Side-chain replacements in a nanobody against a NUDIX hydrolase

The target, a NUDIX hydrolase from Chloroflexota: MTDLQSQFPHLFNTTYREPIQMQFELWQTPPQDRLISNVNLVPYIGDKWLIIQVDNIFWELPGGTREPDEPFPETLKRELLEEAGVQLKSITPLGAWHCHSNAPQPYRPHLPHPDFYRYVSYGEVEIVGQPLNPSDAEQVTLVELVTLEEAIRRYKSIGRDDFAELYALTALIRDQKAQSS

The starting nanobody, numbered sequentially like the target: EVQLVESGGGLVQAGDSLRLSCTASGRLFDSNLVAWFRQAPGKEREFVSVINWGTDYTDYADSVRGRFSISADSAKNTVYLQMNSLKPEDTAVYYCAVYEVDPFRSFDPDKREAHWGQGTQVTVSS

Backbone model:
């Protein structure tokens, strides 16, 4: 437990992003749907990891914000198809950032407040198309399957050591579960 | 609020070099990314190059890789784009942009705002 936290400090250390405090936690099951604001996936195909680039610059964690009246599994399905052109083949809970906001209101009216979760799963995906790239959204410029080491390097290159560690942690946990199942 | 000023554009011949500058009037953070984009007449704006302000990470569009070089001088609060072996196809207005991905400046990581300069014209004649 503390070994993982010391190995992945950029992921597990409490951060404050005004007005929000965030801390990553491991979860064996999803948080309650009503408390989830965002849902993301660490996607893989075999021994390769899928990463997306937005606007030619940003290596991003696939997923996004819930829409009004949208259960989180539907958010994840929608975002994966839109951003990466993929469908889930498997899904396993990994963790969530537990967030607490000091703001008077959520940044969108339907989101949970003041406590909420940015929930992360991992899973195998299947490529079924290209990113949709609607004109009124951020543009996904690359969808690539890469080695774990390359994913780590790409996230670190843009200052997202937290996402680099998330991929590394996911690989560790997935491999441990495969060995002990 | 950060203000960005591009300079160094002009009219040059194919094969020439130019160096563009992007100077920020406000504080930049180690977590900022500074990028160059360009827009030719009748075309969509396209990515040219990016540098991580806090590290030496750089990247380039394929169309300019090997010809253009991006660098930063933190003492002068300036990012440079060295453009060598210029081609007529490089003719465009060049824009500098700063992305604030610092968690202390924005909560919503799904909404990135960039601060844009006014642009500087580069014209490469054949």
């Amino acid at each position: 437990m503390t070994d993982l936290q010391s190995q992945f400090p950029h992921l597990f250390n409490t951060t404050y992003r005004e007005p929000i405090q965030m801390q990553f936690e491991l979860w064996q099951t999803p948080p309650q749907d009503r408390l989830i604001s965002n849902v993301n996936l660490v996607p893989y195909i075999g021994d390769k990891w899928l990463i997306i680039q937005v606007d030619n610059i940003f290596w991003e964690l696939p997923g996004g914000t819930r829409e009004p009246d949208e259960p989180f599994p539907e958010t994840l399905k929608r975002e994966l198809l839109e951003e990466a052109g993929v469908q889930l083949k498997s899904i396993t809970p990994l963790g969530a950032w537990h967030c607490h906001s000091n703001a008077p209101q959520p940044y969108r009216p339907h989101l949970p407040h003041p406590d909420f979760y940015r929930y992360v799963s991992y899973g195998e995906v299947e490529i079924v198309g290209q990113p949709l790239n609607p004109s009124d959204a951020e543009q996904v410029t690359l969808v690539e399957l890469v080695t774990l080491e390359e994913a780590i390097r790409r996230y670190k290159s843009i200052g997202r050591d937290d996402f680099a560690e998330l991929y590394a942690l996911t690989a560790l946990i997935r491999d441990q579960k495969a060995q002990s199942s | 609020e950060v203000q960005l000023v591009e300079s160094g554009g002009g009219l040059v011949q194919a094969g020439d070099s130019l160096r563009l500058s992007c100077t920020a009037s406000g504080r930049l953070f180690d977590s900022n990314l500074v990028a160059w984009f360009r827009q030719a007449p009748g075309k969509e704006r396209e990515f040219v190059s990016v540098i991580n302000w806090g590290t030496d990470y750089t990247d380039y569009a394929d169309s300019v890789r090997g010809r253009f070089s991006i660098s930063a001088d933190s003492a002068k609060n300036t990012v440079y784009l060295q453009m060598n072996s210029l081609k007529p196809e490089d003719t465009a207005v060049y824009y500098c942009a700063v992305y604030e991905v610092d968690p202390f400046r924005s909560f919503d990581p799904d909404k990135r705002e960039a601060h844009w300069g006014q642009g500087t014209q580069v014209t490469v004649s054949s």

Every structure and effect on binding described here came from computation, not from experiment.

1. The first mutant had glycine in place of Ala35 and tyrosine in place of Asp110. Against the starting sequence, it lost heavily on predicted affinity. Ala35 in CDR1 had only grazed target Ile57, and Asp110 in CDR3 had only grazed target Glu138. The mutant could not be placed reliably on the target, and those faint contacts did not explain why.

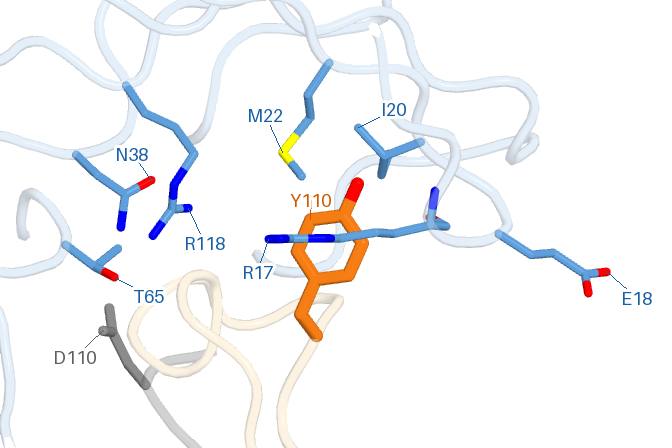
Tyrosine (orange) in place of Asp110 (gray), laid onto the earlier pose, with target residues in blue, including Arg17, Asn38 and Arg118. Each close-up shows one of several predicted models, with close polar atoms joined by dashes; some don't hold up in repeat predictions, and the text doesn't count them.

2. Introduced into CDR3, arginine in place of Ser106 and leucine in place of Phe107 improved the predicted affinity. Neither side chain at 106 made a steady contact, and leucine barely reached target Tyr107, whereas phenylalanine had lain against target Ile20, Tyr107 and Phe116. The gain probably came from a shift in pose: binder Val101 formed a backbone hydrogen bond to target Arg160, while binder Arg105 and Pro109 met target Arg17 and Tyr107, respectively. This mutant became the parent sequence.

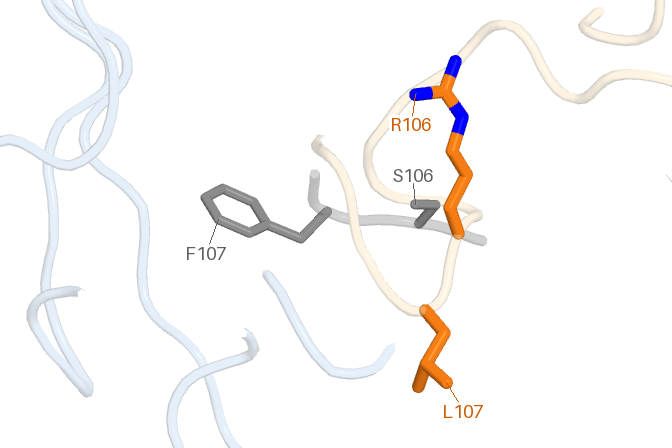
Arginine in place of Ser106 and leucine in place of Phe107, with the old binder laid onto the new pose and no target residue near enough to draw.

3. Introducing phenylalanine in place of Tyr57 and glutamate in place of Asp108 lowered predicted binding. In CDR2, the ring at 57 stayed against target Ser157 and also reached Lys156. The longer acid at 108 switched its salt bridge from target Arg108 to Arg17. As the pose moved, binder Leu33 left target Phe58 and binder Val101 lost its hydrogen bond, so even these conservative replacements rearranged the interface.

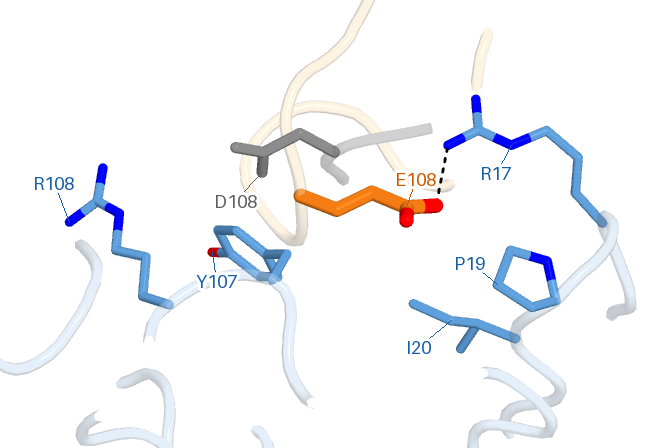
Glutamate in place of Asp108, with target Arg17, Ile20, Tyr107 and Arg108.

4. A mutant with threonine in place of Tyr57 and glutamate in place of Val101 was built from the parent sequence. It was predicted to be much the weaker binder, and no dependable pose emerged. Tyr57 had rested on target Ser157, and Val101 on target Phe58 and Arg160. Losing the ring, or putting a charge beside Phe58, could each have been responsible.

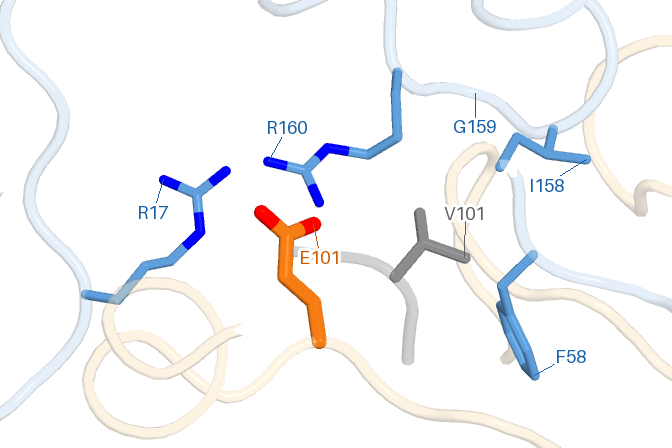
Glutamate in place of Val101, laid onto the earlier pose, with target Phe58, Ile158 and Arg160.

5. With methionine in place of Phe104 and glycine in place of Arg105, the mutant lost to the parent sequence on predicted affinity. Phe104 had covered target Arg17, Ile20, Met22 and Arg118, but methionine kept only Ile20. Glycine removed a likely repulsion between Arg105 and target Arg17, along with their close contact. The broad aromatic ring probably filled this patch better than a flexible chain.

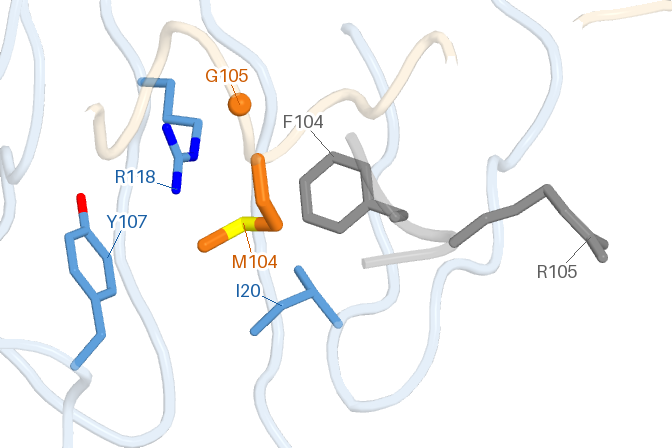
Methionine in place of Phe104 and glycine in place of Arg105, with the old binder laid onto the new pose and target Ile20, Tyr107 and Arg118 drawn.

6. Isoleucine in place of Thr55 and proline in place of Arg105 compromised the computed affinity. Isoleucine made fuller contact with target Ser157. Proline left target Arg17 for Trp97 and Phe163, and its backbone hydrogen-bonded to target Arg118. However, binder Val101 lost target Arg160 and binder Pro109 lost target Tyr107. Proline restricts the backbone and may have reshaped the loop at the expense of these contacts.

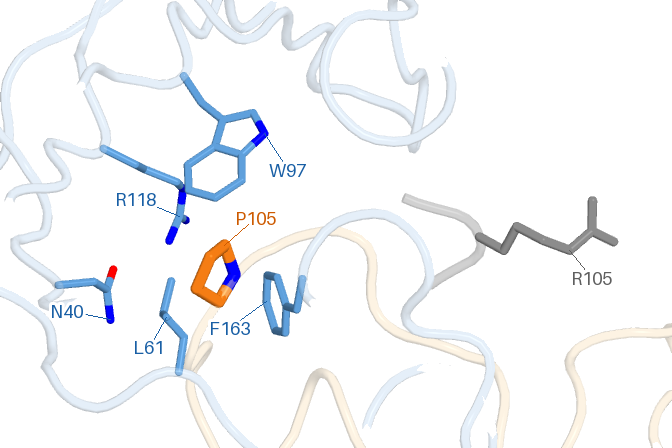
Proline in place of Arg105, with the old binder laid onto the new pose and target Trp97, Arg118 and Phe163 drawn.

7. Putting glycine in place of Ser31 and lysine in place of Asp110 reduced predicted binding. Position 31 in CDR1 had no steady contact before or after. In the parent sequence, Asp110 had hydrogen-bonded to target Asn38, Thr65 and Tyr107 and formed a salt bridge with target Arg118. Lysine found no lasting partner, so the likely cost was a polar network lost without compensation.

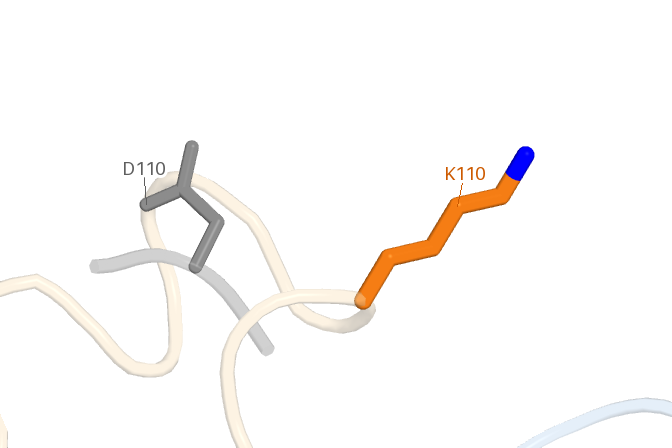
Lysine in place of Asp110, with the old binder laid onto the new pose and no target residue near enough to draw.

8. Glutamine in place of Asn52 and serine in place of Asp102 gave a far weaker predicted binder, with no trustworthy pose. Asn52 in CDR2 had hydrogen-bonded to the backbone of target Ser157, and Asp102 in CDR3 had formed a salt bridge with target Arg17. A longer amide may have overshot the first partner, and neutral serine could not offer a charge to the second.

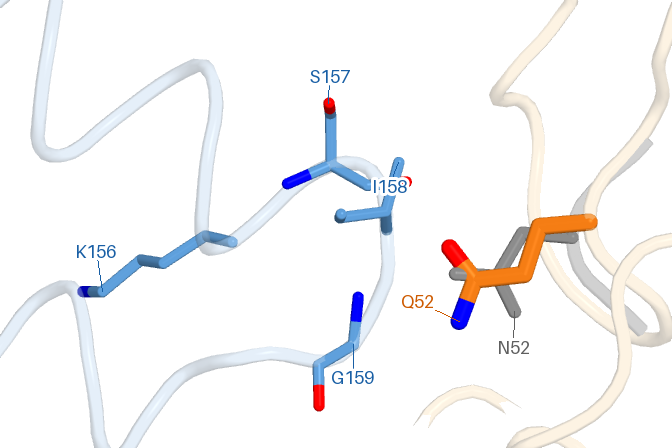
Glutamine in place of Asn52, with target Lys156, Ser157, Ile158 and Gly159.

9. Against the parent sequence, a mutant with valine in place of Tyr99 and glutamate in place of Asp102 fell far behind on predicted affinity. Valine retained tyrosine's contact with target Phe58 and added Ile57, and glutamate kept the salt bridge to target Arg17. Yet the pose moved, separating binder Leu33, Phe47 and Asn52 from target Phe58, Asn56 and Ser157, respectively. The original side-chain shapes may have mattered for seating the rest of the binder.

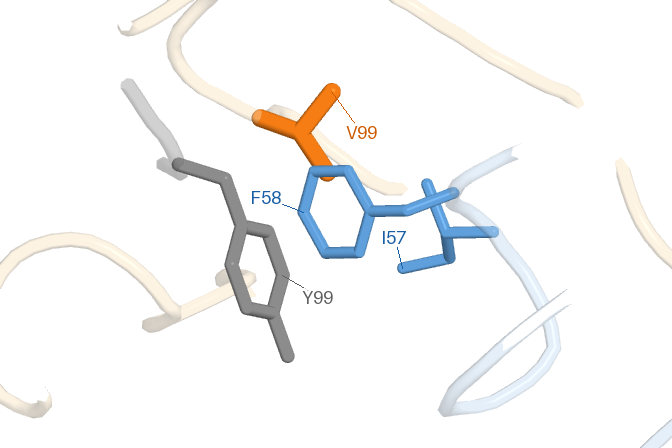
Valine in place of Tyr99, with target Ile57 and Phe58.

10. With arginine in place of Thr55 and histidine in place of Arg112, the computed affinity improved. Threonine had scarcely reached target Ser157. Arginine lay against it, hydrogen-bonded to the backbone of target Lys156 and formed a salt bridge with target Asp161. Histidine, in CDR3, stayed against target Phe58 but traded salt bridges with target Glu60 and Glu138 for a hydrogen bond to Glu60. The pose also shifted, and the long, charged reach of Arg55 was a plausible but unisolated source of the gain. This mutant became the parent sequence.

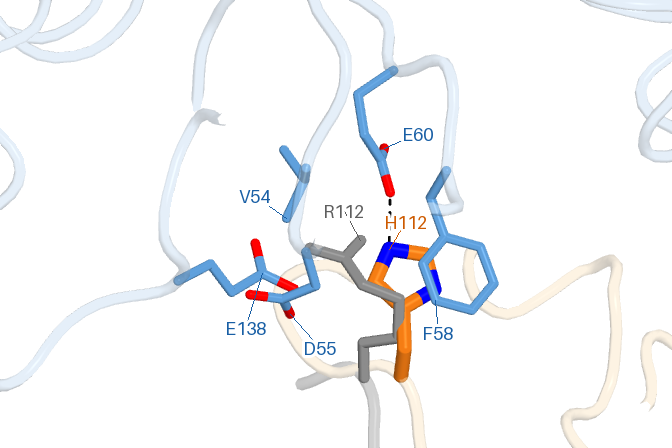
Histidine in place of Arg112, with target Phe58, Glu60 and Glu138.

11. Introducing tryptophan in place of Arg55 and tyrosine in place of Pro109 sharply lowered predicted binding. Tryptophan leaned on target Lys156 but lost both the hydrogen bond and the salt bridge to target Asp161. Tyrosine kept proline's contact with target Tyr107 but not with Arg118. Together with the earlier isoleucine, this suggested that position 55 needed polar partners more than hydrophobic bulk.

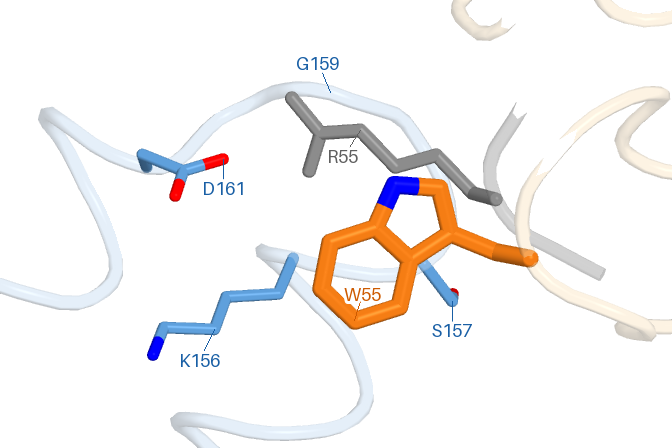
Tryptophan in place of Arg55, with target Lys156, Ser157 and Asp161.

12. The parent sequence was given serine in place of Arg105 and arginine in place of Asp110. The mutant was predicted to be the stronger binder. Serine left the like-charged target Arg17 and hydrogen-bonded to target Glu60 and Arg160, using a hydroxyl that glycine and proline had lacked. Arg110 gave up aspartate's links to target Thr65 and Arg108 but, unlike the earlier lysine, found new partners in the backbone of target Arg17 and Glu18. These bonds apparently outweighed its own proximity to the charge of Arg17. Both replacements were carried into the new parent sequence.

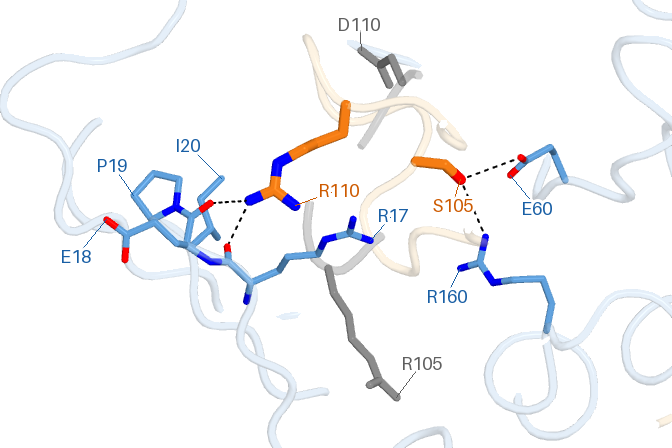
Serine in place of Arg105 and arginine in place of Asp110, with the old binder laid onto the new pose and target Arg17, Glu18, Glu60 and Arg160 drawn.

13. With aspartate in place of Asn32 and glycine in place of Pro103, the mutant lost on predicted affinity. Position 32 in CDR1 had no steady partner either way. Pro103 had touched target Thr15 and made a backbone hydrogen bond to target Arg160, whereas glycine paired with the backbone of target Arg17 and Glu18. Binder Asp102 lost its salt bridge to Arg17, suggesting that proline's rigidity had helped position its neighbor.

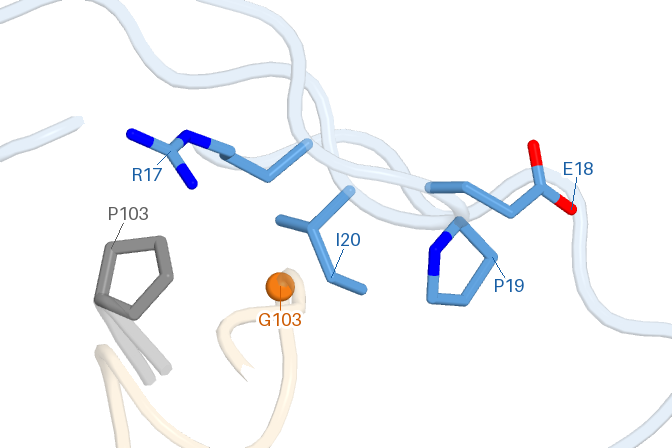
Glycine in place of Pro103, with the old binder laid onto the new pose and target Arg17, Glu18, Pro19 and Ile20 drawn.

14. Glycine in place of Phe104 and valine in place of Asp108 weakened the computed affinity. The ring had spanned target Thr15, Tyr16, Arg17, Ile20 and Met22, while glycine merely brushed Arg17 and Met22. Valine stayed against target Tyr107 without the salt bridge to target Arg108. Neighboring binder residues Pro103 and Ser105 also lost contacts. As with methionine, removing the ring was the likely cost.

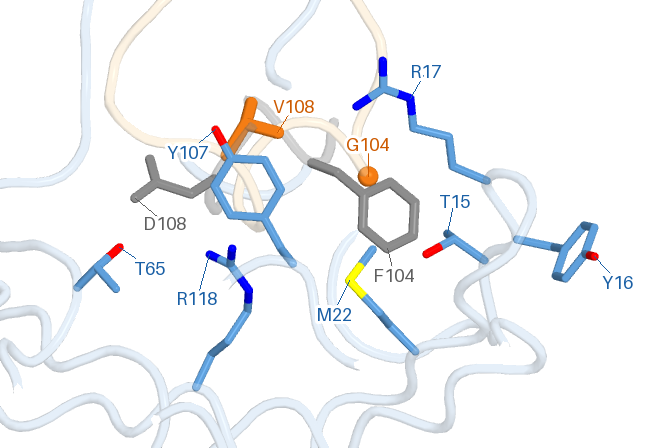
Glycine in place of Phe104 and valine in place of Asp108, with target residues including Tyr16, Arg17, Met22 and Tyr107.

15. Introducing leucine in place of Asp108 and glycine in place of Pro109 left predicted binding about the same. Leucine gave up the salt bridge to target Arg108 but lay against target Tyr107 and Phe116, while glycine nearly lost proline's contact with Tyr107. Added hydrophobic contact may have offset the losses. The parent sequence was retained.

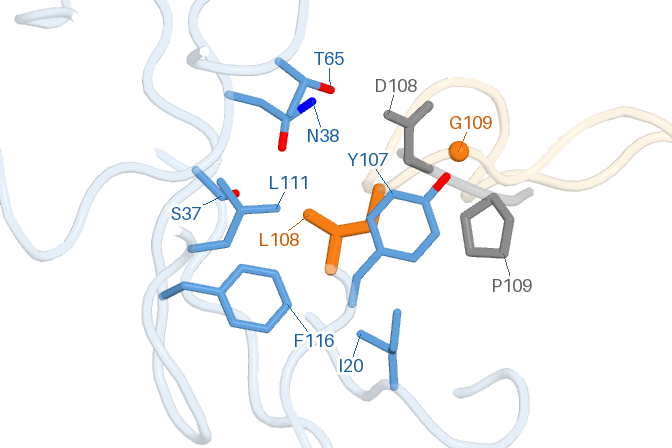
Leucine in place of Asp108 and glycine in place of Pro109, with target residues including Ile20, Tyr107 and Phe116.

The best design was mutant 12, with a confidently modelled interface and far better predicted binding than the start. It carried the replacements Arg55, Ser105, Arg106, Leu107, Arg110 and His112.

Its sequence: EVQLVESGGGLVQAGDSLRLSCTASGRLFDSNLVAWFRQAPGKEREFVSVINWGRDYTDYADSVRGRFSISADSAKNTVYLQMNSLKPEDTAVYYCAVYEVDPFSRLDPRKHEAHWGQGTQVTVSS

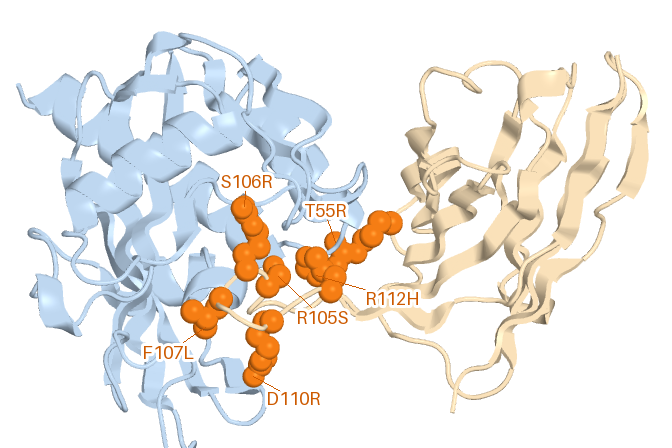
The final complex, with the target pale blue, the binder pale orange and side chains that differ from the start as orange spheres.

Because replacements came in pairs, the preference at each position remained an inference. The favored design surrounded target Ile57 and Phe58 with hydrophobic side chains: binder Leu33, Tyr99 and the framework residues Phe37 and Phe47. Along target Lys156, Ser157 and Asp161, the predictions favored a short amide at binder position 52, arginine at 55 and tyrosine at 57.

In CDR3, they favored valine at 101 against target Arg160, aspartate at 102 for target Arg17, a rigid proline at 103 and an aromatic ring at 104. Serine at 105 and histidine at 112 supplied hydrogen bonds to target Glu60, and arginine at 110 bonded to the target backbone. Binder Arg106, initially without a partner, ended in salt bridges with target Glu83 and Glu138, while binder Leu107 lay against target Phe116 and Arg118. Positions 108 and 109 tolerated leucine and glycine together.

The predictions argued against hydrophobic bulk at 55, removing the ring at 104, and tyrosine or lysine at 110. They also disfavored the mutants that lengthened the side chain at 52 or 102, put a charge at 101, or shrank the tyrosine at 57 or 99.